Side-chain changes in a minibinder against a Bacilli M10 zinc metalloproteinase

The target, an extracellular M10 zinc metalloproteinase from Bacilli, poses a mixed chemical problem. Its site combines an exposed strand edge, an aromatic surface and a polar cleft lined with histidines, and one small binder has to complement all three. All structures and binding effects here are computed, not measured, and may be mistaken.

Target sequence: MKNKYSAKLGLTTLTVIFGLGLTPIANAKSIATPYSRSRWPHAQVTYVIQASSYERHVYQAAIQAWNATGHFKFVPGTTAHHQITLGTSNATSGQYYRLAGITFSTGYTNGYYTKAQVYLLTRNFVRYHYSYTDQVHVAEHELGHTIGLEHSRDRHSVMLADNRYNGISAADSAAVRLRYRLPVGRL

Starting binder: MSEKEIKKKLLQLISFLHFNGVDTEPYYLKDKSDEEILKEVKKVVKEITGEDYDPEAIFNFLEM

A model of the two together, with the target as the first chain:
């Protein structure tokens, strides 16, 4: 079975110094979240949500989470003018049988994205009993792809290839900050 | 690319075509290698996205 959920790991509470008010914290090492050679020209994109009320709230929560990092901004667009579409699909068979979400990013050969399309596979959410919070984590993962993040092997990263339980980690947030300080093509 | 990487890429691009309104059933029925089908699919992707677009920037999915 390839599906593994992240367990909270690596936080060790140590009591080191009595009387000083310090609590030592042992931190697990994180793995830097990889990112694409491609990115948007600016750390900001316009979006439209094409989903029912439930998944609209899921997307809005995921957008708020990324915007709260301060390193990338998702801004509402209009039907006529936007860069990203955020939708849903009833696809459940063949290659879609075990997928939670799909992101398509298109761009120029110079490395700048011009468009992205995200689909949450809502029939699979029902089939596999994804909670609202699980769906927000999936939407955060797909939005991470639209920003330009790739799959991480860090068990705490939202960009884990089979993520269900992780929100945006510090490593994910740092990767966005770094990506948008570098020109396209540089890693 | 390994044969597994070619198949993964092919399925991703077929998915892109499907979600963009292309009839993709013929790609599942062809008696050709995955590499040959990938070349055909890449041409159709490029026709849809335009000659200035980079089709290697298309595809990401989250497994359950």
């Amino acid at each position: 079975m390839k599906n593994k959920y992240s367990a909270k790991l690596g936080l060790t509470t140590l009591t080191v110094i009595f009387g000083l008010g310090l609590t030592p914290i042992a931190n697990a090492k994180s793995i830097a979240t990889p990112y694409s050679r491609s990115r948007w020209p600016h750390a900001q994109v316009t979006y439209v949500i094409q989903a029912s009320s439930y998944e609209r709230h899921v997307y809005q929560a995921a957008i708020q989470a990324w915007n709260a990092t301060g390193h990338f901004k998702f801004v509402p667009g209009t039907t006529a003018h936007h860069q990203i579409t955020l939708g849903t699909s009833n696809a459940t068979s063949g290659q879609y049988y075990r997928l939670a979400g799909i992101t398509f990013s298109t761009g120029y050969t110079n490395g700048y994205y011009t468009k992205a399309q995200v689909y949450l596979l809502t029939r699979n959410f029902v089939r596999y009993h994804y909670s609202y919070t699980d769906q927000v984590h999936v939407a955060e993962h797909e939005l991470g792809h639209t920003i330009g993040l790739e799959h991480s092997r860090d068990r705490h990263s939202v960009m884990l290839a089979d993520n269900r339980y992780n929100g945006i980690s510090a490593a994910d947030s740092a990767a966005v900050r770094l990506r948008y300080r570098l020109p396209v093509g540089r890693l | 690319m390994s044969e597994k990487e070619i198949k993964k890429k092919l399925l991703q691009l077929i998915s892109f075509l499907h979600f963009n309104g292309v009839d993709t059933e013929p790609y599942y029925l062809k008696d050709k290698s995955d590499e040959e089908i990938l070349k055909e699919v890449k041409k159709v992707v490029k026709e849809i996205t335009g000659e200035d677009y980079d089709p290697e920037a298309i595809f990401n999915f989250l497994e359950m």

Residues numbered up to 64 are the binder's, and higher numbers are the target's. The binder's first helix lies against Q95, Y96 and F104, while its C-terminal strand pairs with the target's strand and passes the zinc-motif residues H141, E142, H145 and H151. Each variant is made from the parent, the best design so far, and compared with it.

The first variant changes F to A at position 19 and N to H at position 60. F19 nestles among target S89, Y96, I102, F104 and Y119, while N60 pairs with the T103 backbone and touches H145. The predicted loss is large, and no reliable pose emerges. Removing the ring probably empties the aromatic pocket, though the mutations are not separated.

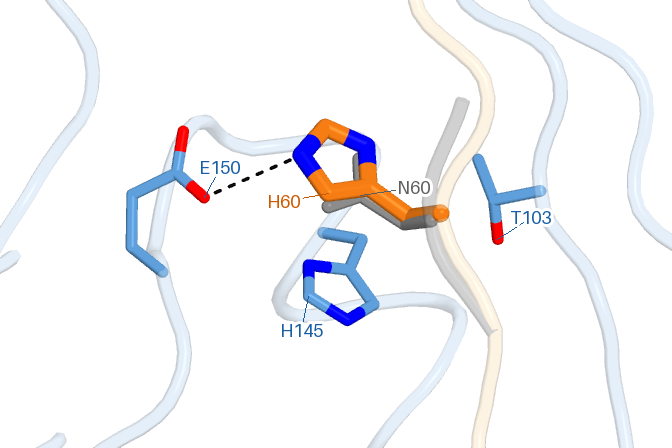
N to H at position 60 near target T103, H145 and E150, with the old side chain gray, the new one orange and target residues blue. Here and below, any dashes link polar atoms that lie close in one sampled model; the text follows the consensus of the predictions, so the two can differ.

L to Y at position 62 comes with E to W at position 63. L62 bonds to the backbone of A100 and G101 and reaches H141, and E63 bonds to the A161 backbone. Predicted binding is essentially unchanged. Y62 touches H151 and W63 touches L99, perhaps offsetting the loss of those backbone bonds.

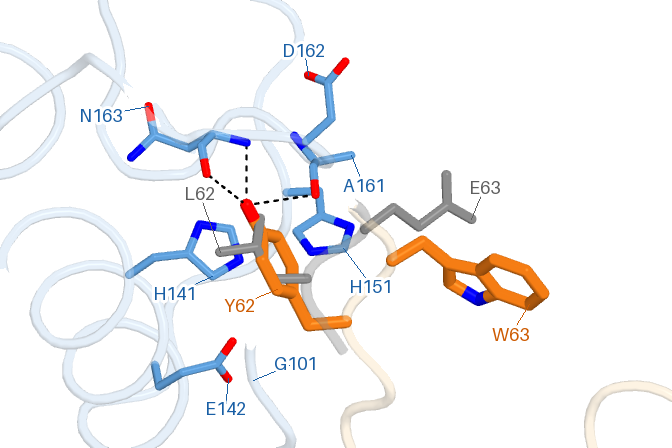
L to Y at position 62 and E to W at position 63, near target H141, H151 and A161.

L to E at position 11 alters a contact with Q95, and E to Q at position 63 alters the partner of A161. The modelled interaction gets weaker. E11 keeps a backbone hydrogen bond to Q95 but loses its packing, while Q63 keeps its bond and adds L99. These small differences do not clearly explain the result.

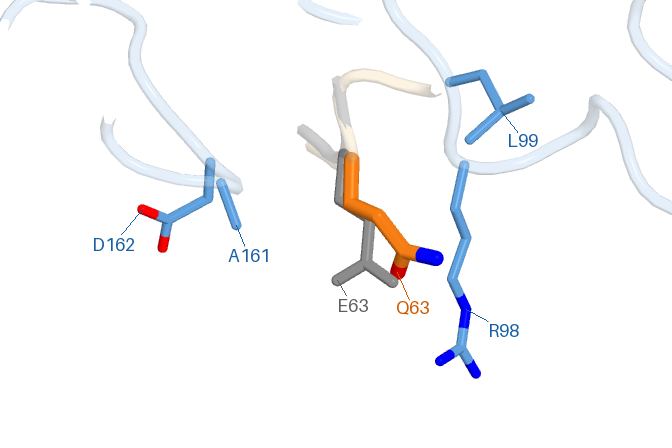
E to Q at position 63, near target L99 and A161.

F61 rests against target L99 and I102. Changing F to Y at position 61, along with E to I at position 63 opposite A161, has little predicted effect. Y61 trades I102 for a hydrogen bond involving backbone with H151. I63 retains the A161 bond, which needs no particular side chain.

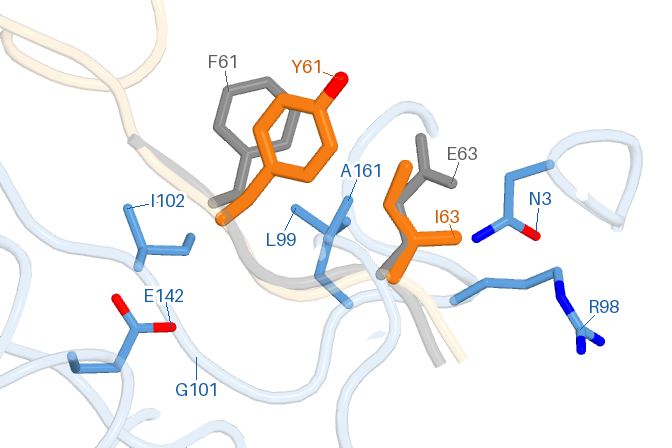
F to Y at position 61 and E to I at position 63, near target L99, I102 and A161.

Q to S at position 12 and Y to L at position 53 replace residues that only graze the target, at Q95 and F104 and at G107 and T109 respectively. The variant is predicted to bind about as well. L53 meets T106, and the pose shifts so that F59 replaces I58 opposite S105, suggesting that the strand can slide.

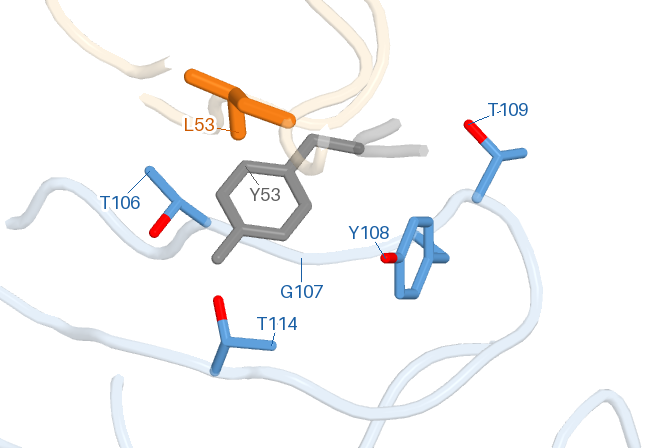
Y to L at position 53, near target T106, G107 and T109.

D to G at position 52 affects a residue touching Y108 and paired with T109. It accompanies L to N at position 62, where leucine contacts A100, V138, H141, D162 and N163. The predicted effect is positive, and both mutations enter the parent. Both positions keep their backbone bonds, N62 hydrogen-bonds to H141, and binder S15 gains a bond to Q95. A compact polar group may suit the histidine cleft, although G52 could also contribute.

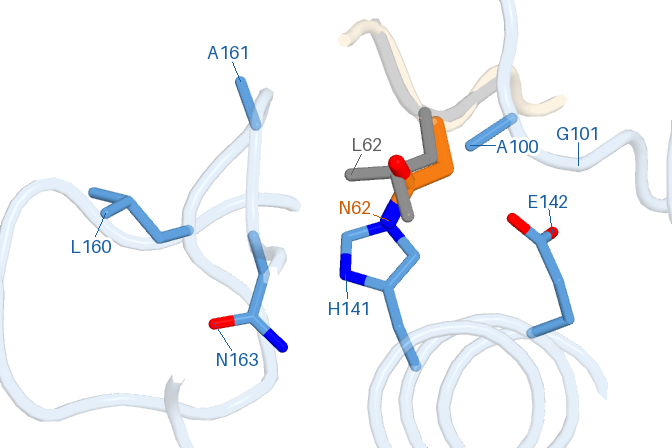
L to N at position 62, near target G101, H141 and E142.

F to W at position 19, in the aromatic pocket, is paired with E to R at position 63, beside L99 and A161. This variant is predicted to bind far worse and has no dependable pose. Position 63 has accepted bulk before, so an oversized indole at 19 is the likelier cause.

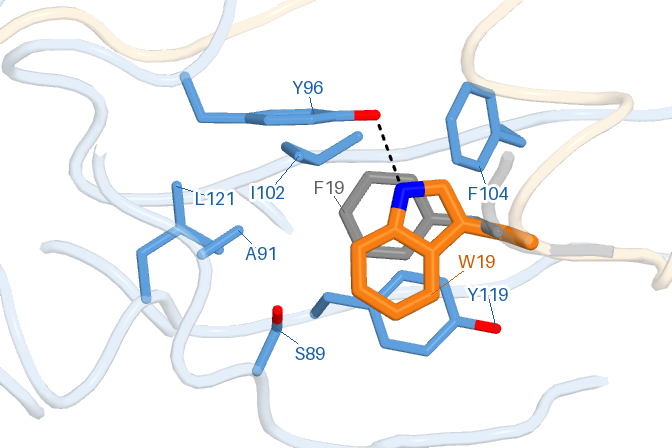
F to W at position 19, among target Y96, I102, F104 and Y119.

F to W at position 59 and N to H at position 60 change the residues touching F104 and H145 respectively. The modelled interaction holds steady. W59 stays against F104, and H60 adds hydrogen bonds to H145 and E150. Since histidine is tolerated here, the first variant's loss probably came from position 19.

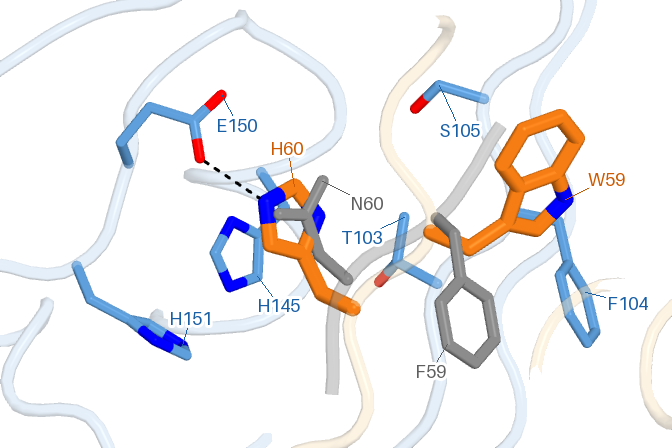
F to W at position 59 and N to H at position 60, near target F104, H145 and E150.

Y28 hydrogen-bonds to target Q95, and F59 leans on F104. With Y to R at position 28 and F to L at position 59, there is no clear predicted change. R28 makes no lasting contact, so the tyrosine bond appears dispensable, and leucine still reaches F104.

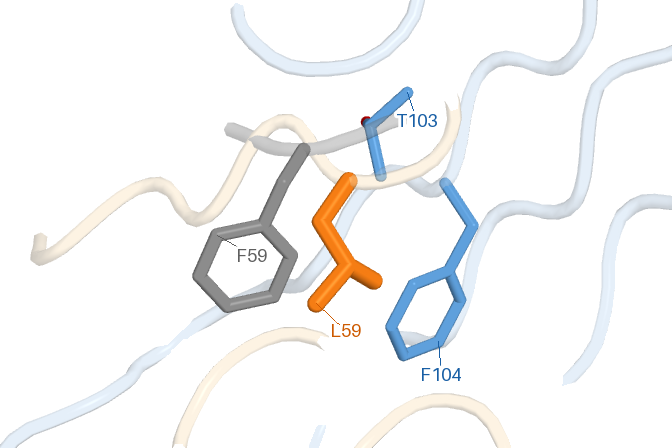
F to L at position 59, near target T103 and F104.

D to W at position 54 alters a residue contacting G107 and T109, and F to E at position 61 one contacting L99, I102 and H151. Predicted binding stays level. W54 keeps the G107 backbone bond, while E61 touches L99 and pairs with A161. The strand slips into a new register, which may compensate for the missing ring.

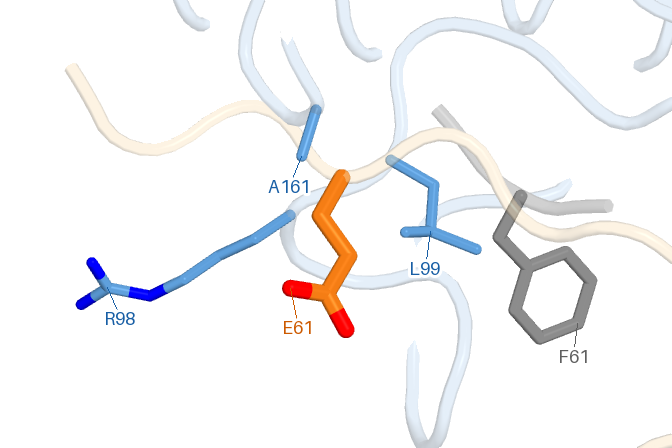
F to E at position 61 near target L99 and A161, with the parent laid onto the variant's pose.

A to S at position 57 and I to L at position 58 involve a residue skimming S105 through G107 and one paired with S105. The predicted effect is neutral. S57 remains peripheral and L58 keeps the backbone bond, as expected of conservative replacements.

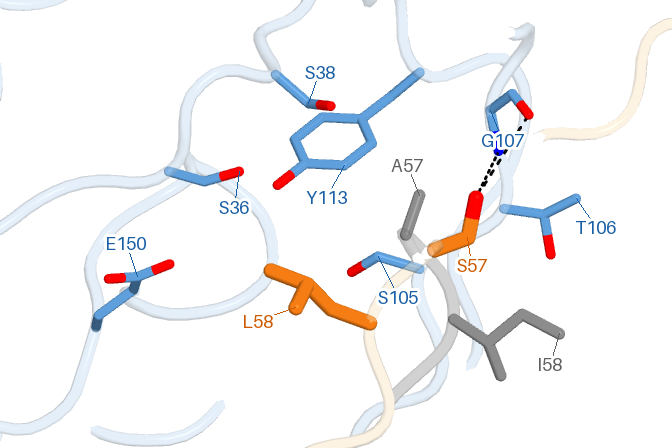
A to S at position 57 and I to L at position 58, near target S105, T106 and G107.

I to M at position 14, which only brushes Q95, is combined with F to D at position 19 in the pocket. A large predicted loss follows, with no trustworthy pose. Burying a carboxylate among nonpolar groups is probably costly.

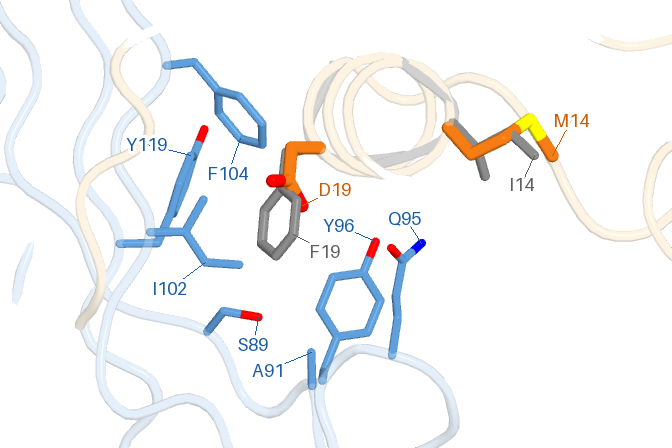
I to M at position 14 and F to D at position 19, laid onto the parent's pose near target Q95, Y96 and F104.

Q to K at position 12, at the fringe of Q95 and F104, accompanies F to Y at position 19, between Y96, I102 and F104. The modelled interaction gets much weaker, and the pose is uncertain. The pocket may not accommodate even an added hydroxyl, though K12 cannot be excluded.

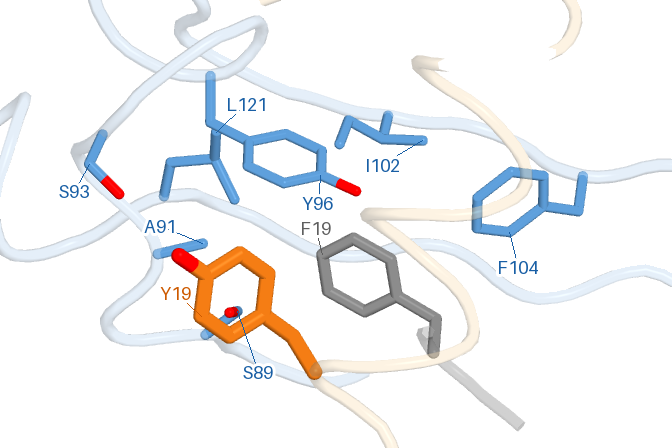
F to Y at position 19, laid onto the parent's pose near target S89, Y96 and I102.

I to K at position 58 changes the partner of S105, and N to E at position 62 changes the residue bonded to H141. The result is a predicted gain, and both are carried forward. K58 makes only glancing contact, whereas E62 hydrogen-bonds to both H141 and H151. Bridging the histidines plausibly outweighs the like charge of nearby E142, but neither mutation is tested alone.

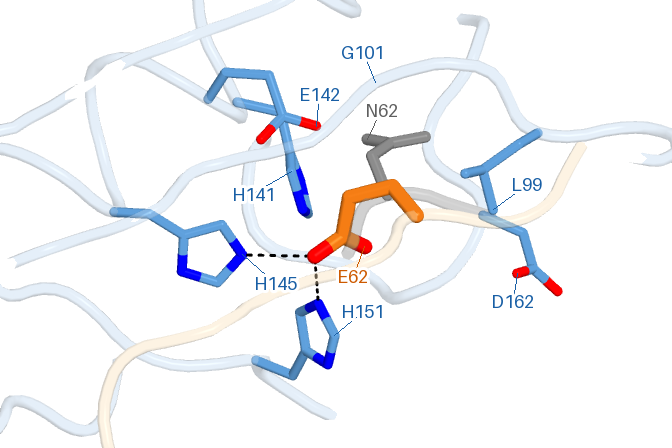
N to E at position 62, near target H141, E142 and H151.

Y53 now touches T106, while N60 pairs with T103 and touches H145. With Y to K at position 53 and N to S at position 60, the design is predicted to bind better and becomes the parent. K53 lies against Y108, S60 hydrogen-bonds to H145, and binder A57 engages S105, T106 and Y113. Histidine at 60 also bonded to H145 without benefit, so better seating of the strand may matter more.

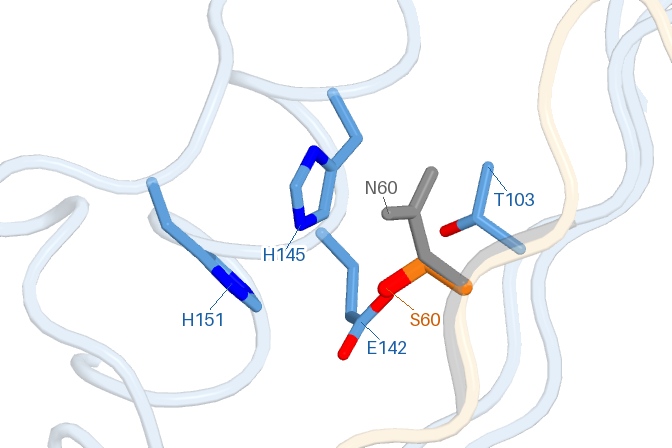
N to S at position 60, near target T103 and H145.

F to Q at position 19 replaces the pocket ring, and Y to Q at position 28 replaces a hydrogen-bond partner of Q95. The predicted effect is strongly negative, leaving no credible pose. Y28 was expendable earlier, which points to the polar amide at 19.

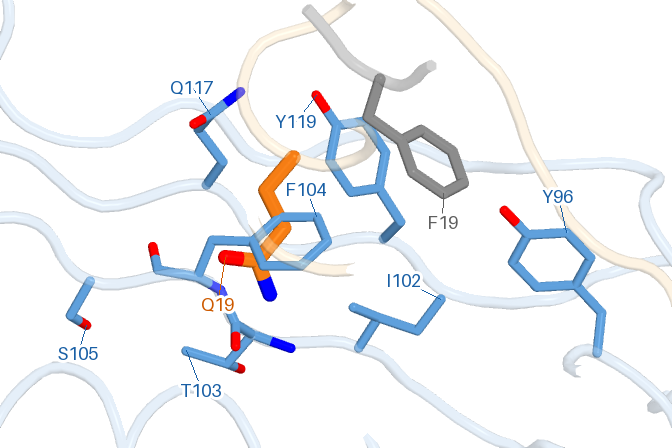
F to Q at position 19, laid onto the parent's pose near target Y96, F104 and Y119.

L to K at position 11, against Q95, comes with F to P at position 61, against L99, I102 and F104. Predicted binding hardly moves. K11 still touches Q95, but P61 makes little contact and the pose shifts. New helix contacts, binder S15 with F104 and H18 with Y96, may compensate.

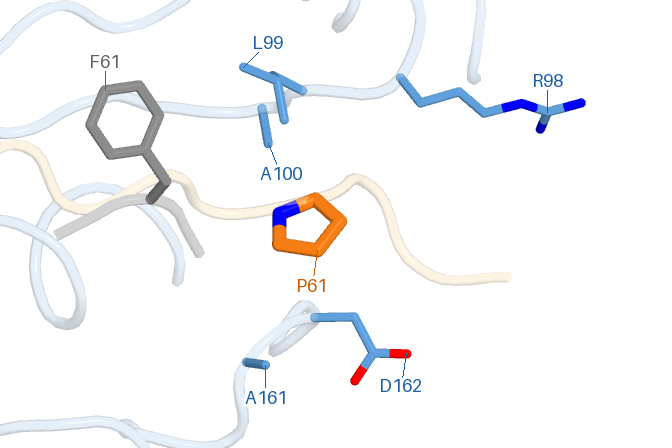
F to P at position 61 near target L99 and A100, with the parent laid onto the variant's pose.

S to L at position 15 replaces a residue hydrogen-bonded to Q95 and Y96, and D to S at position 54 alters the partner of G107. The variant is predicted to bind worse. S54 keeps its backbone bond, while L15 touches Q95, Y96 and F104 without hydrogen bonding. The pose shifts and A57 loses its contacts, possibly because leucine crowds the helix face.

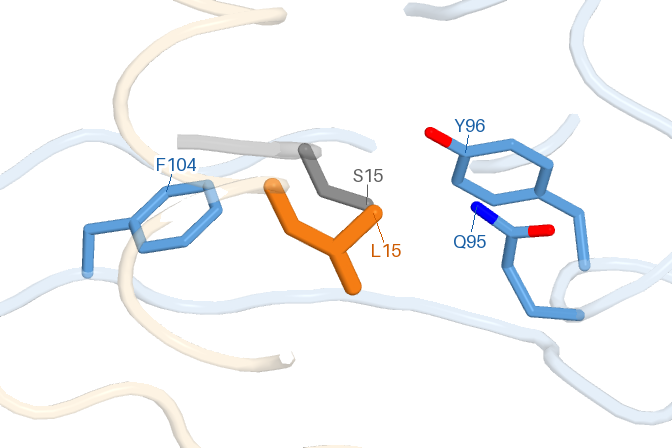
S to L at position 15, near target Q95, Y96 and F104.

The best design carries G52, K53, K58, S60 and E62, and is predicted to bind far better than the start. In its confidently modelled interface, K58 also forms a salt bridge with target E150.

Final binder: MSEKEIKKKLLQLISFLHFNGVDTEPYYLKDKSDEEILKEVKKVVKEITGEGKDPEAKFSFEEM

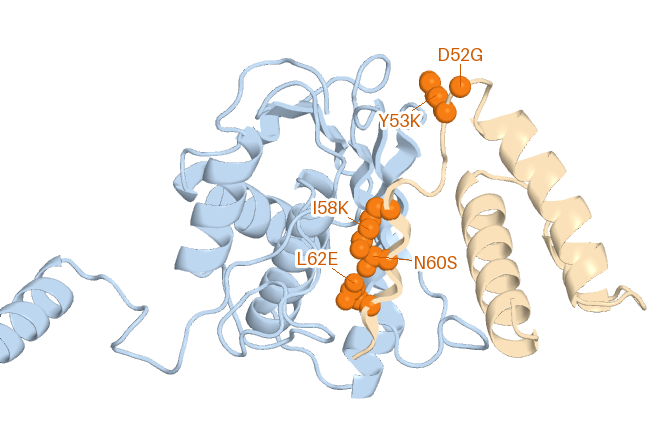
The final complex, with the target pale blue, the binder pale orange and the side chains that differ from the start as orange spheres.

The predictions favor phenylalanine at binder position 19, in the pocket formed by target Y96, I102, F104 and Y119. Smaller, larger, polar and charged replacements all accompany large predicted losses, albeit always with a second mutation. They also favor a strand paired with the target's backbone and ending in M64, which lies against L99, Y128 and Y130. That strand does best with a polar side chain at 62, preferably glutamate reaching H141 and H151, and serine at 60 beside H145. A small hydrogen-bonding residue appears preferable to leucine at 15, and the combination of E11 and Q63 is best avoided. Positions 28, 59 and 61 tolerate varied side chains, although changes at 61 can shift the pose.